# Shaping a minibinder for a tail assembly chaperone

The target is a tail assembly chaperone, or possibly one domain of it.

Target sequence: MRLDDIPDPDEGEEIKVEHDGIEVFITSTLSSAYNDYLSLANRRVAKGLINIETAEGNGQINREGAAHLVRRWNLDDELTIEGAVSLFRKVPELLKKVQIEASAAAVSLGKQSDNSNDTPKPTTDSPNE

Starting binder: SFAERMIEKAKEIKETGDEDEKANSLFNLNSAAKSARTAKEYDLADEIIDLMKEILDELKAQQ

In silico complex, binder last:
Amino acid sequence: MRLDDIPDPDEGEEIKVEHDGIEVFITSTLSSAYNDYLSLANRRVAKGLINIETAEGNGQINREGAAHLVRRWNLDDELTIEGAVSLFRKVPELLKKVQIEASAAAVSLGKQSDNSNDTPKPTTDSPNE
Amino acid sequence: SFAERMIEKAKEIKETGDEDEKANSLFNLNSAAKSARTAKEYDLADEIIDLMKEILDELKAQQ
């Protein structure tokens, strides 16, 4: 197995997602851009700065997360995070497709990494105290 | 905890949610899995990934 045979979620893994003639080209949720955003968002949620339990807070984090997955689009506008957030607010069907495809790709890649070593015997999780 | 709340919400959405709610839950679960891994709760992260797979399978079957 060569290094180049190992998938790089930041390179060469663009997934085309399309709705009503609008095309976005995304990476999986394993991409560094998405995961860097997610680290910041998780800290904001943990600090109570964003309430993910509300439709507003959840929607904002999910649209902003999806925007960080977008590498290209077929719109005439320059691609920006703010523009992609606006796109996903205007076209929620496209957001839904992006969420499904990016998550599915990440789950498939995550399975590959488990082949080399099983986790130690985990205890059955009890509800956290 | 954040991860436990996201799991409970995703299970409710899995039972009664529409496709939009299920797709949102995938992102919420991904956030929860990352939080669990950061806390070194790897069994919890694995359970979250398994729940994501179940939801993805349901979404595929609905199409």
């Amino acid at each position: 197995m060569r290094l180049d045979d190992i998938p790089d979620p930041d390179e060469g893994e663009e997934i085309k997602v399309e709705h009503d003639g609008i095309e976005v080209f995304i990476t999986s949720t394993l991409s560094s851009a998405y995961n860097d955003y997610l680290s910041l968002a998780n800290r904001r949620v943990a600090k109570g700065l964003i309430n993910i339990e509300t439709a507003e807070g959840n929607g904002q984090i999910n649209r902003e997360g999806a925007a960080h997955l977008v590498r290209r689009w077929n719109l005439d506008d320059e691609l920006t995070i703010e523009g992609a957030v606006s796109l996903f607010r205007k076209v929620p069907e496209l957001l839904k497709k992006v969420q499904i495809e990016a998550s599915a790709a990440a789950v498939s890649l995550g399975k590959q990494s488990d082949n080399s070593n099983d986790t130690p015997k985990p205890t059955t999780d009890s509800p956290n105290e | 905890s954040f991860a436990e709340r996201m799991i409970e919400k995703a299970k409710e959405i899995k039972e009664t949610g529409d496709e939009d709610e299920k797709a949102n839950s995938l992102f919420n679960l991904n956030s929860a899995a990352k939080s669990a891994r950061t806390a070194k709760e790897y069994d919890l992260a694995d359970e979250i990934i398994d729940l994501m797979k179940e939801i993805l399978d349901e979404l595929k079957a609905q199409q």

All structures here are computed, and each effect comes from comparing predicted interfaces rather than from measurement.

## The middle helix and its flanks

Is F27->Y/N30->L/E41->R/L56->Y bad news for the binder?

Prediction: Yes, very bad, and the starting design remains the parent. In that design, binder F27 nestles among target T29, N62, A66, L69 and Q99, binder N30 hydrogen-bonds to target Y34, and binder L56 rests on target A104 and V107. The larger tyrosines may crowd these sites, but the candidate cannot be placed reliably, so the cause stays open.

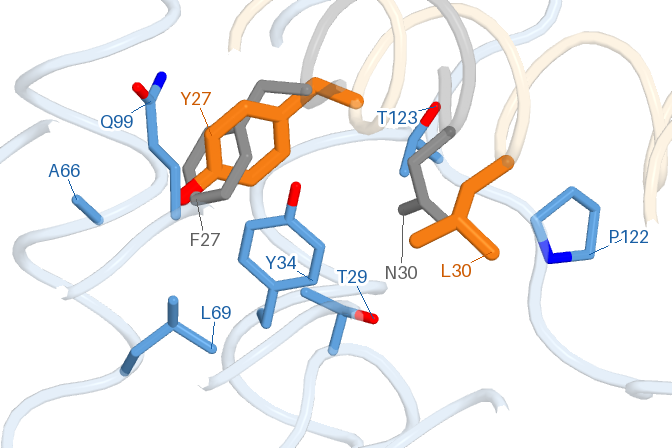
Binder F27->Y/N30->L near target T29, Y34, A66, L69 and Q99, with old side chains gray, new ones orange and target residues blue. Here and below, any dashes link polar atoms that lie close in one sampled model; some don't hold up in repeat predictions, and the text doesn't count them.

Does M6->Y/N30->H/T38->E/D46->E compromise binding?

Prediction: No, it strengthens it, and this candidate becomes the parent. On helix 1, binder Y6 lies against target I52, where methionine only grazed target E53. On helix 2, binder H30 trades the hydrogen bond to target Y34 for one to N35 and settles against T29 and Y34. Neither new glutamate makes lasting contact, so the rings are the likelier contributors, though neither is tested alone.

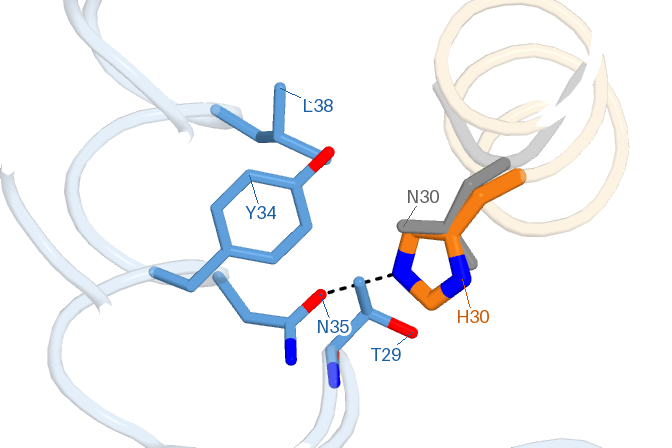
Binder N30->H beside target T29, Y34, N35 and L38.

What does R5->K do to the interaction with the target?

Prediction: Nothing notable; the interaction holds, and the parent keeps R5. Lysine preserves the salt bridge from helix 1 to target E53, so the two positive side chains appear interchangeable here.

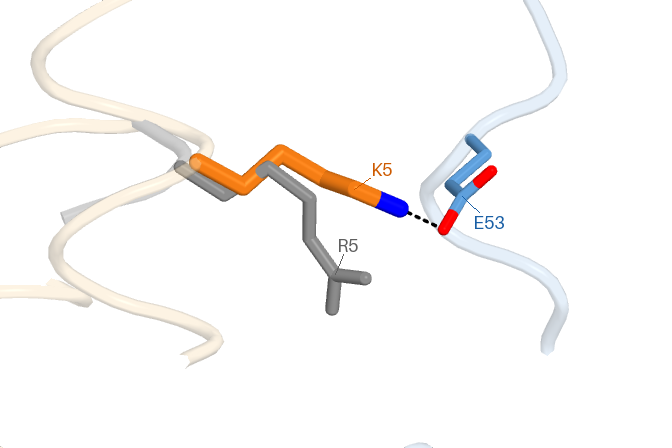
Binder R5->K beside target E53.

## Contacts across the three helices

If R5->N/Y6->M/N28->T/L56->D were made, would you call the result a stronger or weaker binder?

Prediction: Much weaker, so the parent stays. Binder positions 5 and 6 let go of target E53 and I52, and binder T28 lacks the hydrogen bonds asparagine made to target N58 and N62. The binder shifts, with its D56 on helix 3 meeting target I100 instead of S103, A104 and V107. A charge probably suits that largely nonpolar surface poorly, but any of these losses could matter.

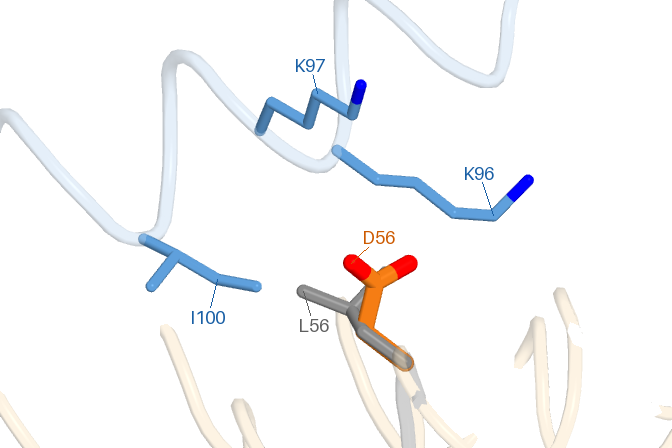
Binder L56->D near target K96, K97 and I100, with the old binder laid onto the new pose.

How does Y6->I/N24->K/F27->M/L59->Y stack up against the parent on binding?

Prediction: Far behind it, and it is dropped. Binder I6 no longer holds target I52. Binder K24 merely leans on target N62, where asparagine hydrogen-bonded to N58, N62 and Q99. Binder M27 keeps target Y34 and Q99 but loses T29, N62, A66 and L69, suggesting that a flexible chain fills this pocket less well than a phenyl ring. Binder Y59 still meets target I100.

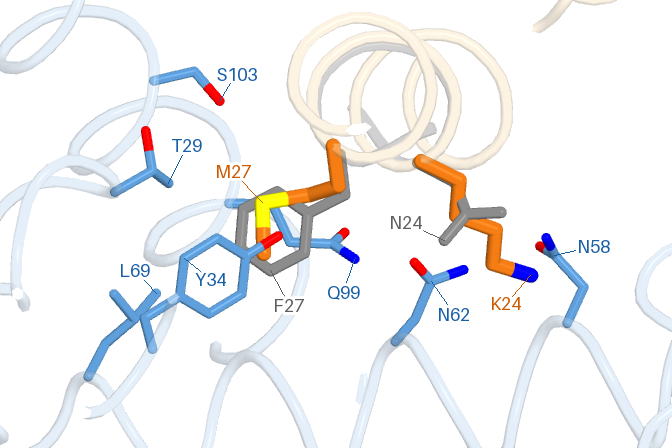
Binder F27->M/N24->K among target T29, Y34, N58, N62, L69 and Q99.

Could E19->D/N24->S/F27->H/S35->L weaken the interaction with the target?

Prediction: Yes, it likely weakens it greatly, and the parent stands. The shorter binder D19 loses the salt bridge to target K96, and binder S24 keeps a hydrogen bond only to target N62. Binder H27 hydrogen-bonds to target Y34 but gives up T29, N62 and L69. Shorter or more polar side chains seem to cost more than binder L35 gains against target N42.

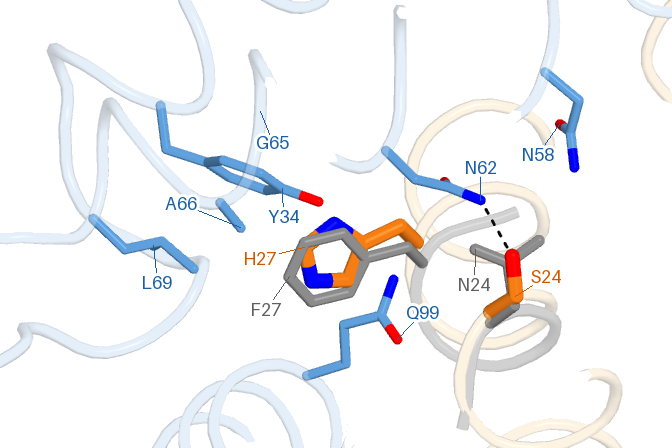
Binder F27->H/N24->S among target Y34, N58, N62, A66, L69 and Q99.

Is R5->Q/K9->H/A23->L/K34->R bad news for binding?

Prediction: Yes, very bad, and nothing is carried forward. Glutamine cannot form binder R5's salt bridge to target E53. Binder A23 sits close against target K96, Q99 and I100, where leucine may not fit, while binder K34 had touched target L38 and hydrogen-bonded to S39. With no trustworthy placement for this candidate, the explanations remain guesses.

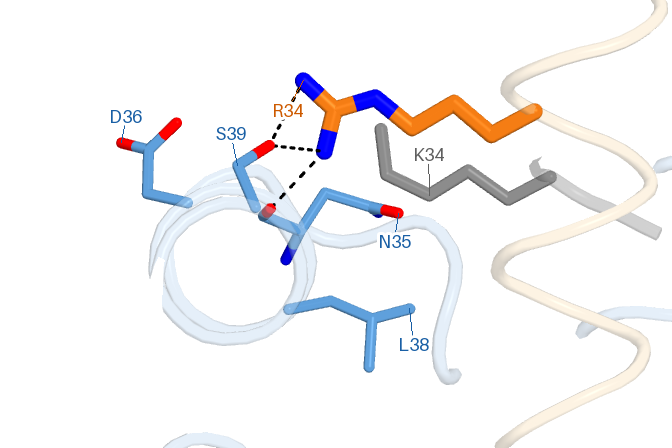
Binder K34->R near target N35, D36, L38 and S39.

## Around target L38, N42 and K96

Does E19->S/S31->L compromise binding?

Prediction: No, it strengthens it, making this the new parent. Binder S19 replaces the salt bridge to target K96 with a hydrogen bond. Binder L31, on helix 2, spreads over target L38 and N42, with a backbone hydrogen bond to N42. The binder also shifts: its K9 pairs with target E53, and its H30 hydrogen-bonds to target T29 and S103 instead of N35. Either substitution could drive the gain.

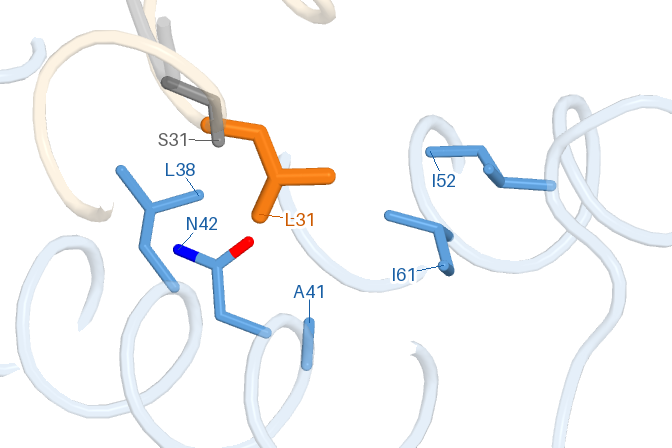
Binder S31->L near target L38, A41, N42, I52 and I61.

What does A23->V/S35->T/I49->V/L59->P do to the interaction?

Prediction: It loosens it severely, so the parent is retained. The candidate finds no dependable position on the target, leaving no contacts to explain the result. Proline may disrupt helix 3 where binder L59 met target I100, and branched valine may crowd the spot where binder A23 met target K96 and I100.

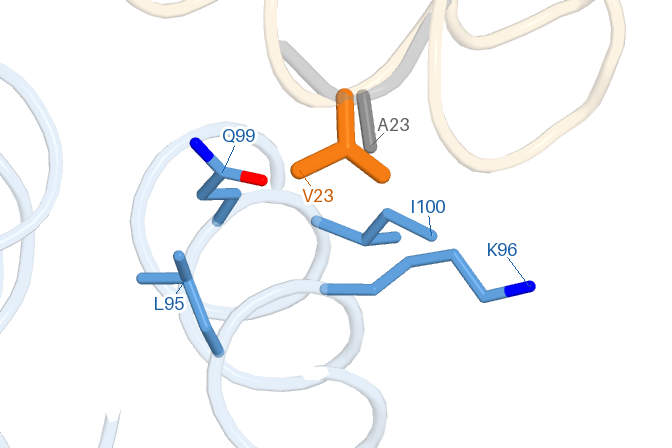
Binder A23->V near target L95, K96, Q99 and I100, with the variant laid onto the earlier design's pose.

With L31->G, would you call the result a stronger or weaker binder?

Prediction: Weaker, and L31 stays. Glycine hardly reaches target L38 and N42, the backbone hydrogen bond to N42 disappears, and binder K9 loses its salt bridge to target E53. As the only substitution, it shows that the model prefers leucine to glycine here, probably because a side chain covers this patch and glycine destabilizes helices.

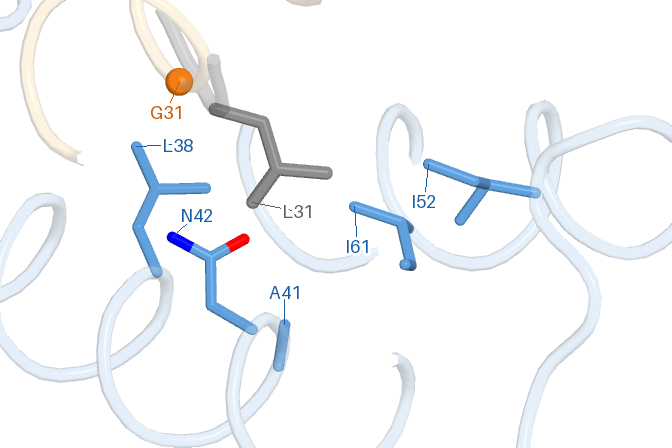
Binder L31->G near target L38, A41, N42, I52 and I61.

How does Y6->M/N28->L/L31->S/L56->F compare with the parent on binding?

Prediction: It falls far behind and is set aside. Binder M6 only brushes target I52. Binder L28 touches target N58 and I61 but cannot make asparagine's hydrogen bonds to N58 and N62, and binder F56 keeps target A104 while losing S103 and V107. Binder S31 still contacts target L38 and hydrogen-bonds to N42, which makes it a less obvious suspect.

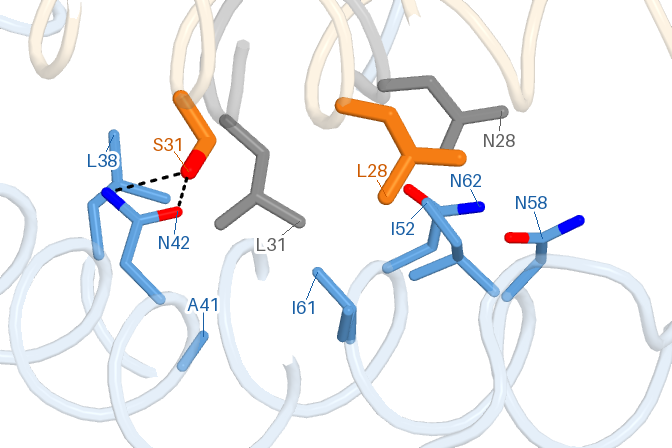
Binder L31->S/N28->L near target L38, N42, N58, I61 and N62.

Could D20->I weaken the interaction with the target?

Prediction: Unlikely; it should strengthen it, and I20 joins the parent. Binder D20, on helix 2, formed a salt bridge with target K96 but also sat near the negative target E93. Isoleucine removes that like-charge pairing and lies against K96, whose side chain has a long nonpolar stem. Relief of repulsion and added packing plausibly outweigh the lost salt bridge.

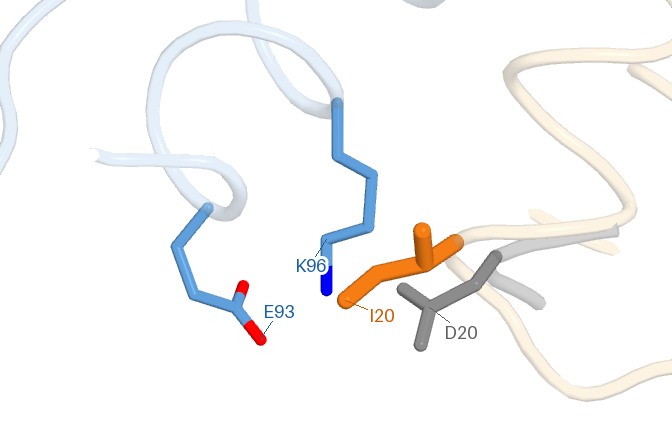
Binder D20->I beside target E93 and K96.

## Helix 1 and the face of helix 2

Is A3->V/R5->T/L31->S/D43->A bad news for binding?

Prediction: No, it is good news, and this candidate takes over as parent. Binder T5 gives up the salt bridge but fits against both target I52 and E53, while binder F2 gains target N42 and V45. Binder S31 keeps target L38 and hydrogen-bonds to N42 through side chain and backbone, so leucine is not essential there. Binder V3 and A43 make no lasting contact. Helix 1 may be seated better, though no single substitution can take the credit.

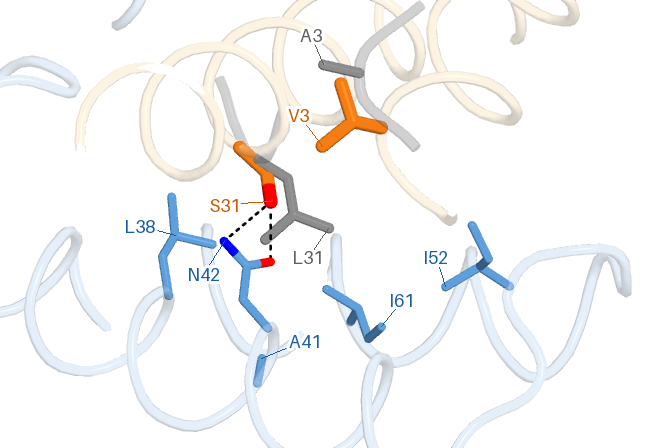
Binder L31->S/A3->V with target L38, A41, N42, I52 and I61.

Does Y6->W/S19->A/S31->G/L59->I compromise binding?

Prediction: Yes, badly, and the parent is unchanged. Binder W6 keeps target I52 and reaches N58, but binder T5 loses target I52 and E53, perhaps displaced by the larger ring. Binder A19 drops the hydrogen bond to target K96, and binder G31 again all but vacates target L38 and N42. Binder I59 holds target I100 as leucine did.

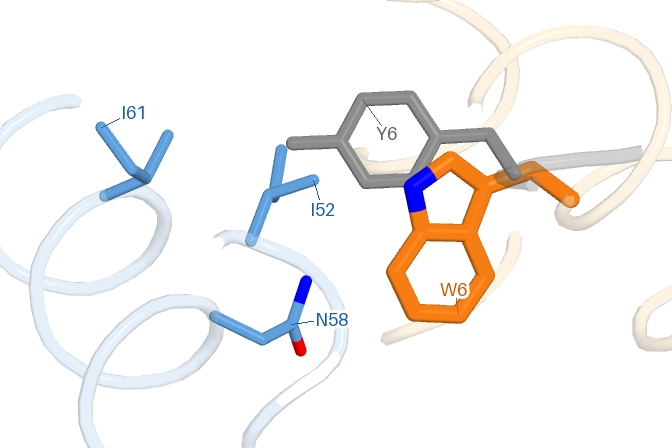
Binder Y6->W near target I52, N58 and I61.

What does T5->R/S19->E/I20->D/H30->M do to the interaction?

Prediction: It loosens it, so the parent is kept. Binder E19 and D20 regain salt bridges to target K96, but D20 again sits near target E93. Binder R5 only skims target I52 and E53. Binder M30 contacts target T29, Y34 and S103 without histidine's hydrogen bonds to N35 and the T29 backbone. The restored salt bridges apparently do not repay these costs.

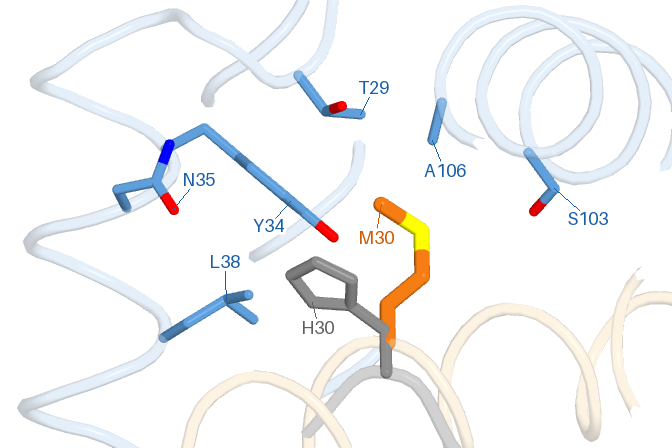
Binder H30->M among target T29, Y34, N35, L38 and S103.

If T5->R/Y6->M/F27->H/H30->M were made, would the binder be stronger or weaker?

Prediction: Much weaker, and the candidate is discarded. Binder R5 forms a salt bridge with target E53 and binder M6 still meets target I52, so the main damage probably lies on helix 2. There, binder H27 hydrogen-bonds to target Y34 but loses T29, A66 and L69, binder M30 makes only glancing contacts, and binder N28 loses its hydrogen bond to target N62.

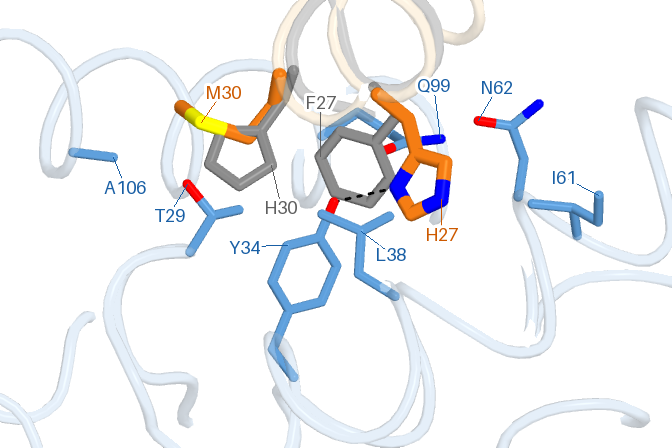
Binder F27->H/H30->M among target T29, Y34, L38, N62 and Q99.

## What the target wants

The best design, predicted to bind far better than the start and with a confidently modelled interface, carries A3->V/R5->T/M6->Y/E19->S/D20->I/N30->H/T38->E/D43->A/D46->E.

Final binder: SFVETYIEKAKEIKETGDSIEKANSLFNLHSAAKSAREAKEYALAEEIIDLMKEILDELKAQQ

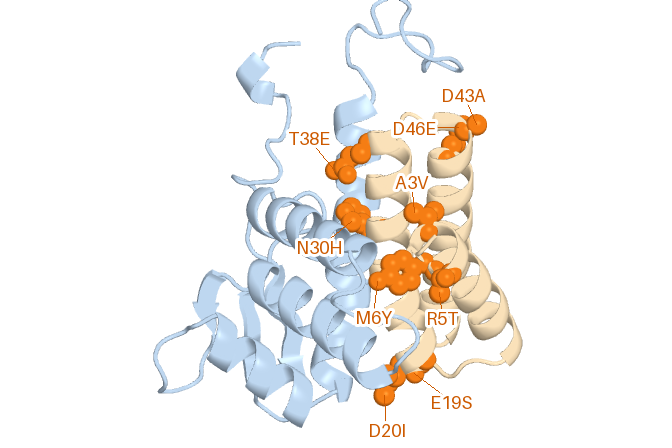
The final complex, with the target pale blue, the binder pale orange and side chains that differ from the start as orange spheres.

The predictions favor an interface carried by helix 2. Binder F27 fills the pocket of target T29, Y34, A66, L69 and Q99, and binder H30 adds a ring that can hydrogen-bond. Binder N24 and N28 supply amides for the polar patch of target Q99, N58 and N62. Position 31 accepts serine or leucine against target L38 and N42. Near target K96, the preferred binder residues are uncharged: S19, A23 and a nonpolar I20.

On the flanks, the predictions favor binder F2, T5 and Y6 around target I52, and leucines at binder positions 26, 56 and 59 along the target helix bearing I100 and A104.

The clearest things to avoid, each isolated by a single substitution, are aspartate at binder position 20 and glycine at 31. Replacing binder F27, N24, N28 or L56, enlarging A23, or putting proline in helix 3 also accompanies large predicted losses, but always alongside other substitutions, so those warnings are less certain.